# Reshaping a nanobody against a fungal kinase-like protein

Our target was a protein kinase-like domain protein from Cordycipitaceae: MAYNTLPDVSSAFAAYDKCSGDALAKHLMRDLFRTHNVQGTFGLVLLHRHCLLSTGERMTAMRGAKSPAPSQLGDPAVWRVNMADGRMIPVEFALEAGEVDWRDLRLQVFVKEFLALLIEHHAHKHFGLCLYPGDGYPGHIEVTDGRSTVGLSPDEAHTLPPGDLREAAWFYSNDHLERGYKNYCFNSRQ

Our starting nanobody, numbered sequentially along its chain, was: QVQLVETGGGLVQAGGSLRLSCAASGSTFRIDEIGWFRQAPGKEREFVATIFSRNGSTYYADSVKGRFTISRDNGKNMVYLQMHSLKPEDTAIYYCAAEVPDPDNPPKSYSYWGQGTQVTVSS

Nothing was measured in a lab; every structure and outcome here is a computed prediction.

## P107S and S109L

Evaluating P107S with S109L suggested far better binding than the starting design's, and this became the current lead. In CDR3, Pro107 had rested on the target's Tyr181, and Ser109 had hydrogen-bonded to its Leu177 backbone. The pose now shifted: Ser107 paired backbones with the target's Lys182, and Leu109 with Arg179 and Gly180. Unlike proline, serine has a backbone NH to donate, which may have helped, though neither change was tested alone.

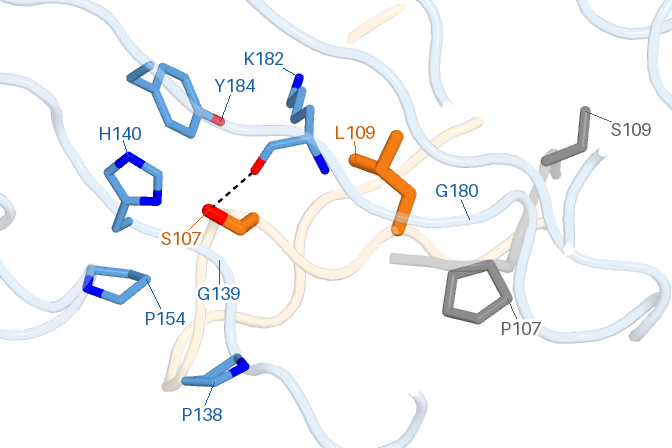
P107S and S109L near target Gly180, Lys182 and Tyr184, with the old binder laid onto the new pose (old side chains gray, new orange, target blue). The close-ups each come from a single predicted structure, whose polar contacts are dashed; the description keeps to bonds found in a majority of the models.

## D32N and Y59W

The D32N, Y59W variant was predicted to engage the target far less strongly than the current lead, and no reliable pose emerged. CDR1's Asp32 had formed a salt bridge with the target's Lys182, while CDR2's Tyr59 lay against its Ala23, His27 and Leu28. Lost charge or added bulk could have been responsible.

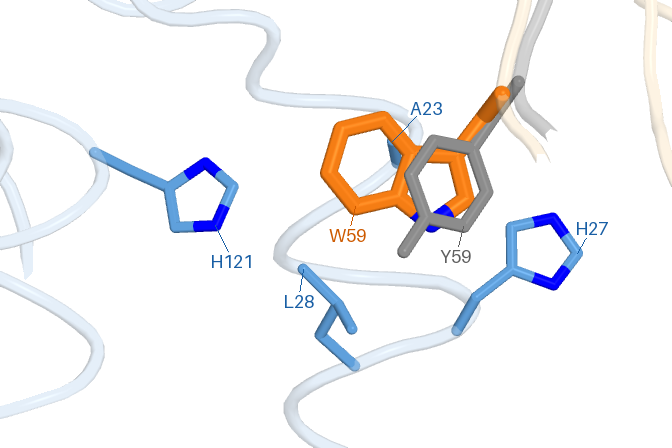
Y59W near target Ala23, His27 and Leu28.

## F52T and N55W

Applied together in CDR2, F52T and N55W were predicted to be very detrimental, leaving the binder's placement uncertain. Phe52 had covered the target's Asp22, Ala23, Lys26 and His27, whereas Asn55 only grazed Asp22. Threonine probably could not fill the ring's space, although the tryptophan may also have interfered.

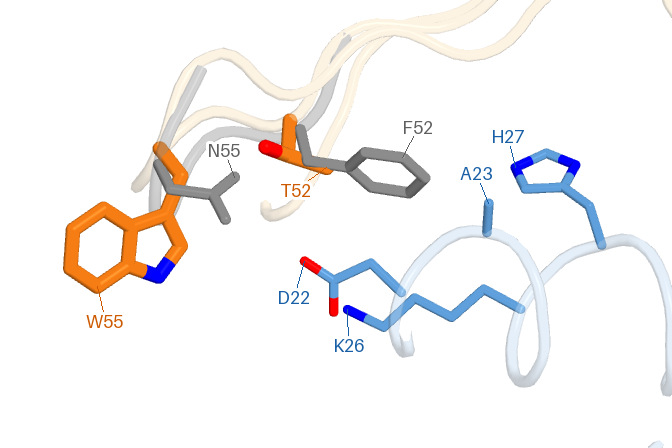
F52T and N55W, laid onto the earlier pose, near target Asp22, Ala23, Lys26 and His27.

## L109D

Modelling L109D suggested far poorer binding. Aspartate did form salt bridges with the target's Arg179 and Lys182, but Leu109's backbone pairing gave way and the pose shifted. The binder's Asp32 and Glu33 returned to their starting partners, the target's Lys26 and Arg179. Apparently, matching charges could not replace the arrangement leucine supported.

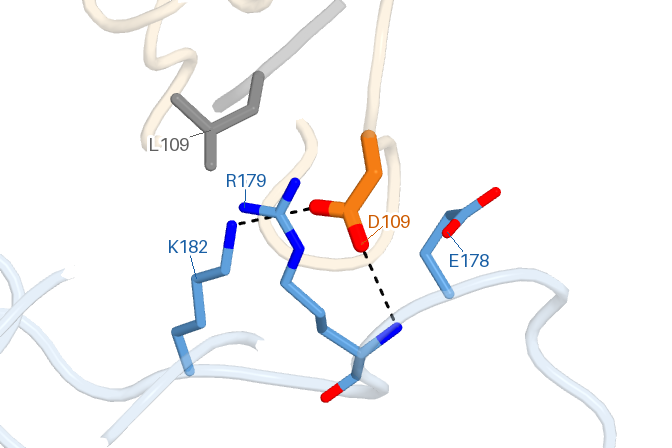
L109D near target Arg179 and Lys182, with the old binder laid onto the new pose.

## E99Q

The E99Q variant was expected to bind about as strongly as the current lead, which we kept. CDR3's Glu99 had formed a salt bridge with the target's Arg179; neutral glutamine found no lasting partner. That bridge therefore seemed dispensable.

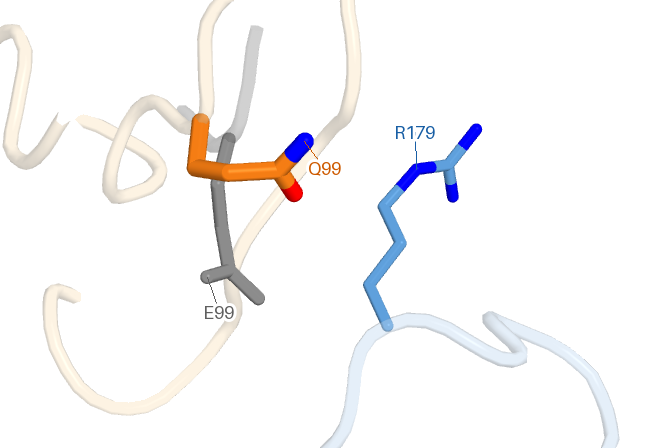
E99Q beside target Arg179.

## E33N and E99Y

Together, E33N and E99Y were predicted to harm binding severely, and the model could not settle on a pose. CDR1's Glu33 had hydrogen-bonded to the target's His27. Since position 99 had tolerated losing its charge, we might suspect the shorter asparagine at 33 or tyrosine's bulk at 99.

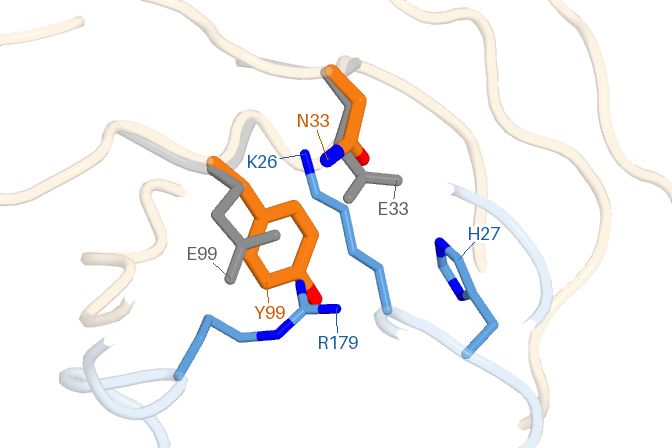
E33N and E99Y, laid onto the earlier pose, near target His27 and Arg179.

## F52S and S57R

Computing F52S with S57R pointed to much weaker binding, without a trustworthy pose. CDR2's Ser57 had only brushed the target's Asp22. Arginine might in principle pair with that acid, but it arrived just as Phe52's broad ring was removed, so their effects could not be separated.

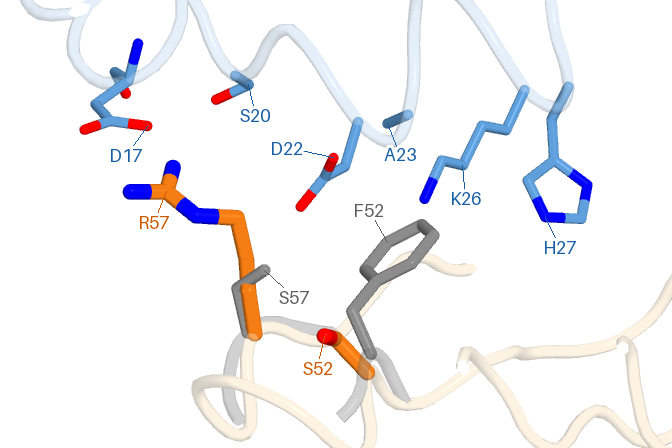
F52S and S57R, laid onto the earlier pose, near target Asp22, Lys26 and His27.

## S111L

The S111L variant was predicted to engage the target more strongly, and it became the current lead. CDR3's Ser111 had paired backbones with the target's Leu177 and touched Arg179. Leucine gave up that hydrogen bond and nestled against Glu178 and Arg179. Charged side chains have nonpolar stems, which leucine plausibly covered better.

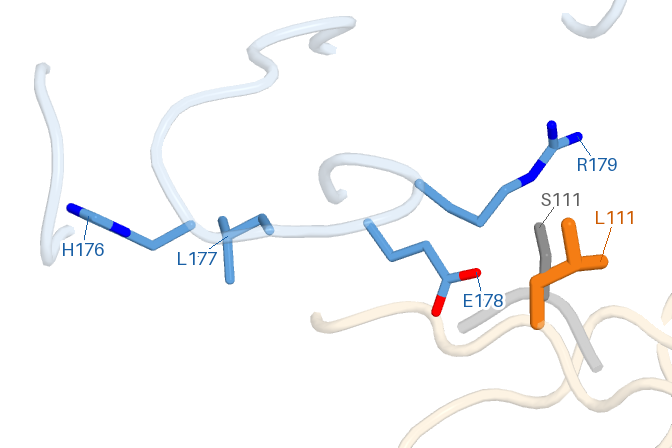
S111L near target Leu177, Glu178 and Arg179.

## P106L and S107Y

In CDR3, P106L with S107Y was predicted to be detrimental. Tyr107 kept the backbone pairing with the target's Lys182 and spread across its Gly139, His140, Ile141, Pro154 and Tyr184. However, Leu106 scarcely reached Tyr184, to which Pro106 had hydrogen-bonded through its backbone, and the binder's Asn105 lost its bond to the target's Pro138. The extra packing apparently did not compensate.

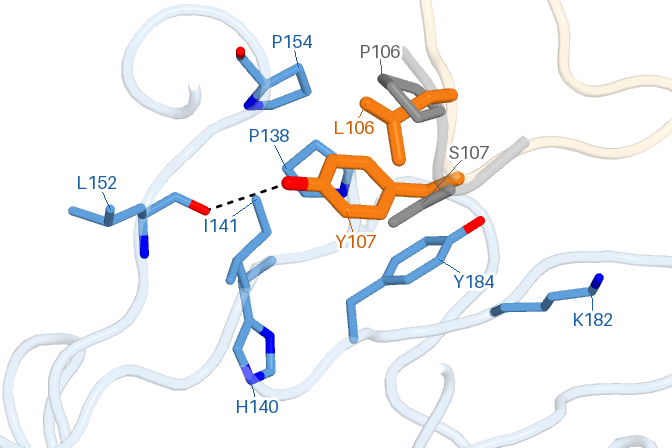
P106L and S107Y near target Ile141, Pro154, Lys182 and Tyr184.

## F52L

Assessing F52L suggested far poorer binding, with no dependable pose. Here, the binder's Phe52 changed alone. Leucine is also hydrophobic, so the target's helical patch from Asp22 to His27 seemed to need something more specific, probably a broad, flat ring.

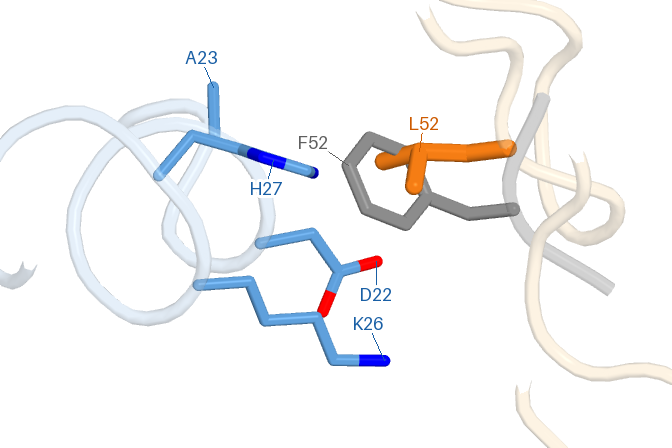
F52L near target Asp22, Ala23, Lys26 and His27.

## E33R and K108D

The E33R, K108D variant was modelled as binding far less strongly than the current lead, its position unresolved. CDR3's Lys108 had only skimmed the target's Gly180 and Tyr181. Arg33 replaced the hydrogen-bond partner of the target's His27 with a positive charge in a basic neighbourhood. Repulsion was plausible, but either charge reversal could have mattered.

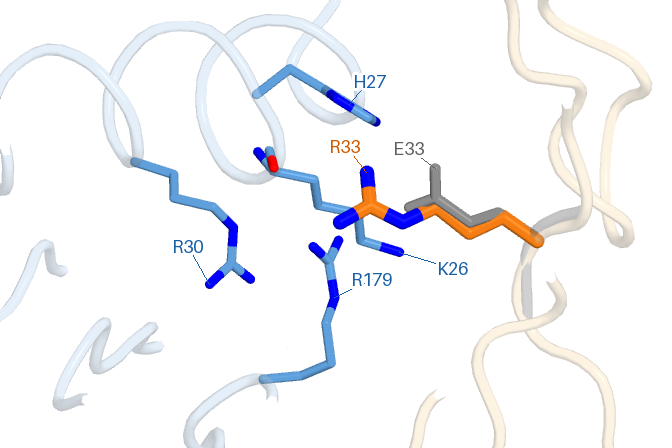
E33R, laid onto the earlier pose, near target Lys26, His27, Arg30 and Arg179.

## T50I and F52Y

Applied to CDR2, T50I and F52Y were predicted to be strongly detrimental, and no convincing pose remained. Both original residues had touched the target's His27. Tyrosine preserved the ring, so perhaps its hydroxyl, or the larger isoleucine nearby, crowded a snug site.

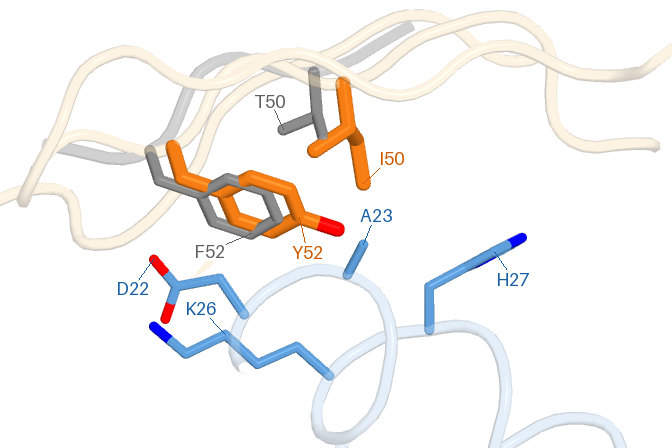
T50I and F52Y near target Ala23, Lys26 and His27.

## K108E and Y110M

Evaluating K108E with Y110M suggested much poorer binding. In CDR3, Glu108 gained a salt bridge with the target's Arg179 while Glu99 lost its own, and neither tyrosine nor methionine at 110 held a stable contact. These contacts did not explain so large a drop.

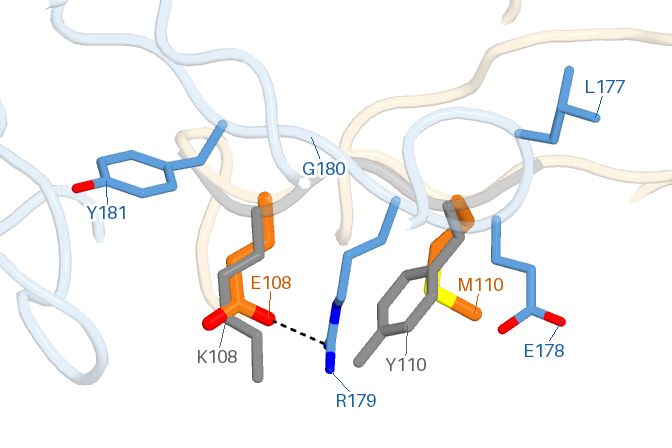
K108E and Y110M near target Leu177, Arg179 and Gly180.

## P101S and P106I

The P101S, P106I variant was predicted to bind more strongly and became the current lead. In CDR3, Ser101 stayed marginal to the interface, like the proline before it. Ile106 kept the packing and backbone hydrogen bond with the target's Tyr184, though it left Pro154, and the binder's Glu99 gained a salt bridge with the target's Arg30. Removing two prolines may have let the loop settle, but neither change could be credited alone.

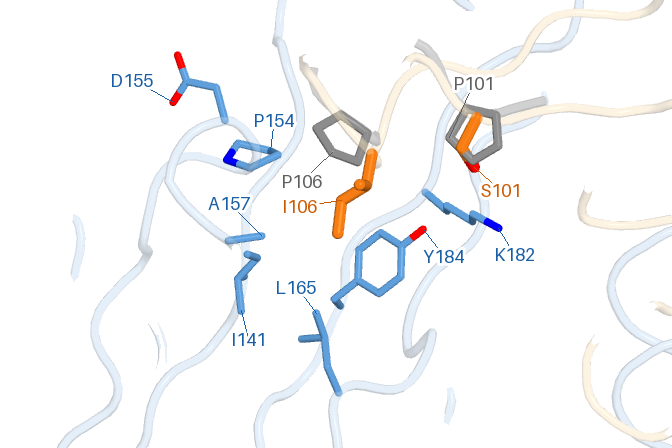
P101S and P106I near target Pro154, Lys182 and Tyr184.

## F52I and S107F

Together, F52I and S107F were expected to be highly detrimental, and the pose became uncertain. Isoleucine removed the binder's ring from the target's His27 patch, while phenylalanine replaced the small serine bonded to the target's Lys182 backbone. Given F52L, the first change might have sufficed.

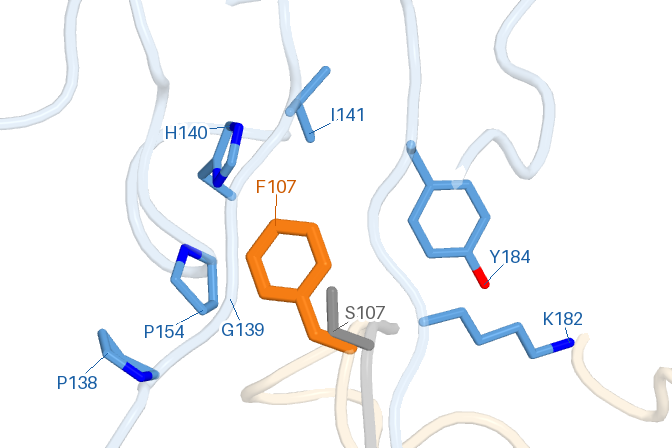
S107F near target Ile141, Pro154 and Lys182.

## R54F and S107D

Modelling R54F with S107D suggested far weaker binding, with no credible pose. CDR2's Arg54 had formed salt bridges with the target's Asp17 and Asp22, which phenylalanine cannot do. Aspartate at 107, meanwhile, lacked serine's hydroxyl to donate to the target's Lys182 backbone. Either loss might have been costly.

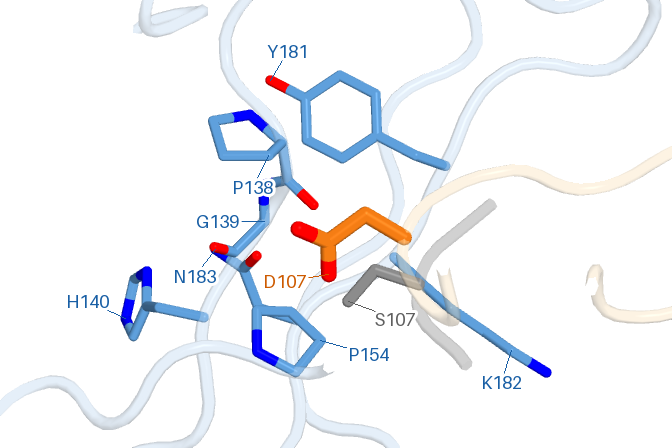
S107D, laid onto the earlier pose, near target Pro154 and Lys182.

## F52M and L111R

The F52M, L111R variant was predicted to engage the target far less strongly than the current lead, and could not be placed reliably. Flexible methionine offered no ring to the target's His27, and the binder's Arg111 put a positive charge where leucine had leaned on the target's Arg179. Both were plausible liabilities.

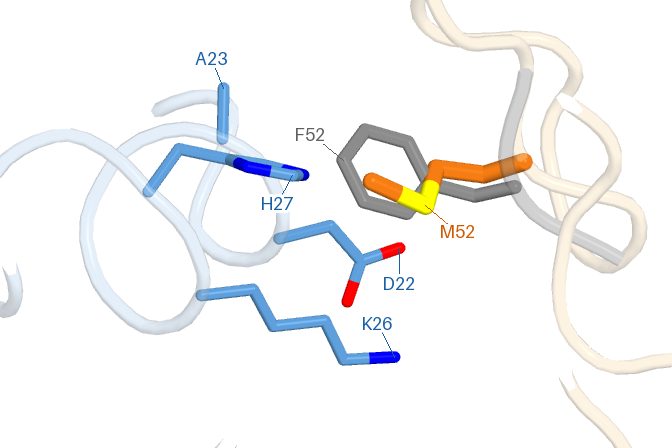
F52M near target Asp22, Ala23, Lys26 and His27.

## What this target wants

The best design carried P101S, P106I, P107S, S109L and S111L, all in CDR3, and was predicted to bind far better than the start, with a confidently modelled interface: QVQLVETGGGLVQAGGSLRLSCAASGSTFRIDEIGWFRQAPGKEREFVATIFSRNGSTYYADSVKGRFTISRDNGKNMVYLQMHSLKPEDTAIYYCAAEVSDPDNISKLYLYWGQGTQVTVSS

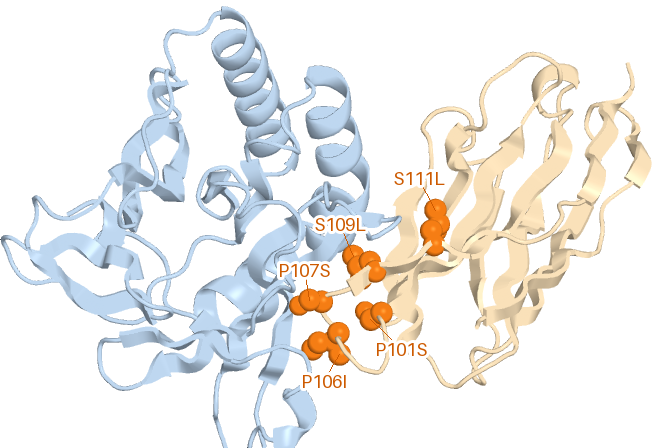
The final complex, target pale blue and binder pale orange, with side chains that differ from the start as orange spheres.

The predictions favored two anchors. At the target's Asp22 to Leu28 helix, they favored keeping the binder's Phe52, supported by packing from Phe47, Thr50 and Tyr59. Glu33 supplied a hydrogen bond to the target's His27, and Arg54 a positive charge for its Asp17 and Asp22. Every variant replacing Phe52 fared far worse, although only leucine was tried alone.

Along the target's Arg179 to Tyr184 strand, they favored backbone hydrogen bonds and nonpolar packing from CDR3: isoleucine at 106, a small serine at 107, and leucines at 109 and 111. They argued against adding acids to this loop merely because the strand is basic, most clearly at 109, and against trading backbone bonds around 106 and 107 for bulk.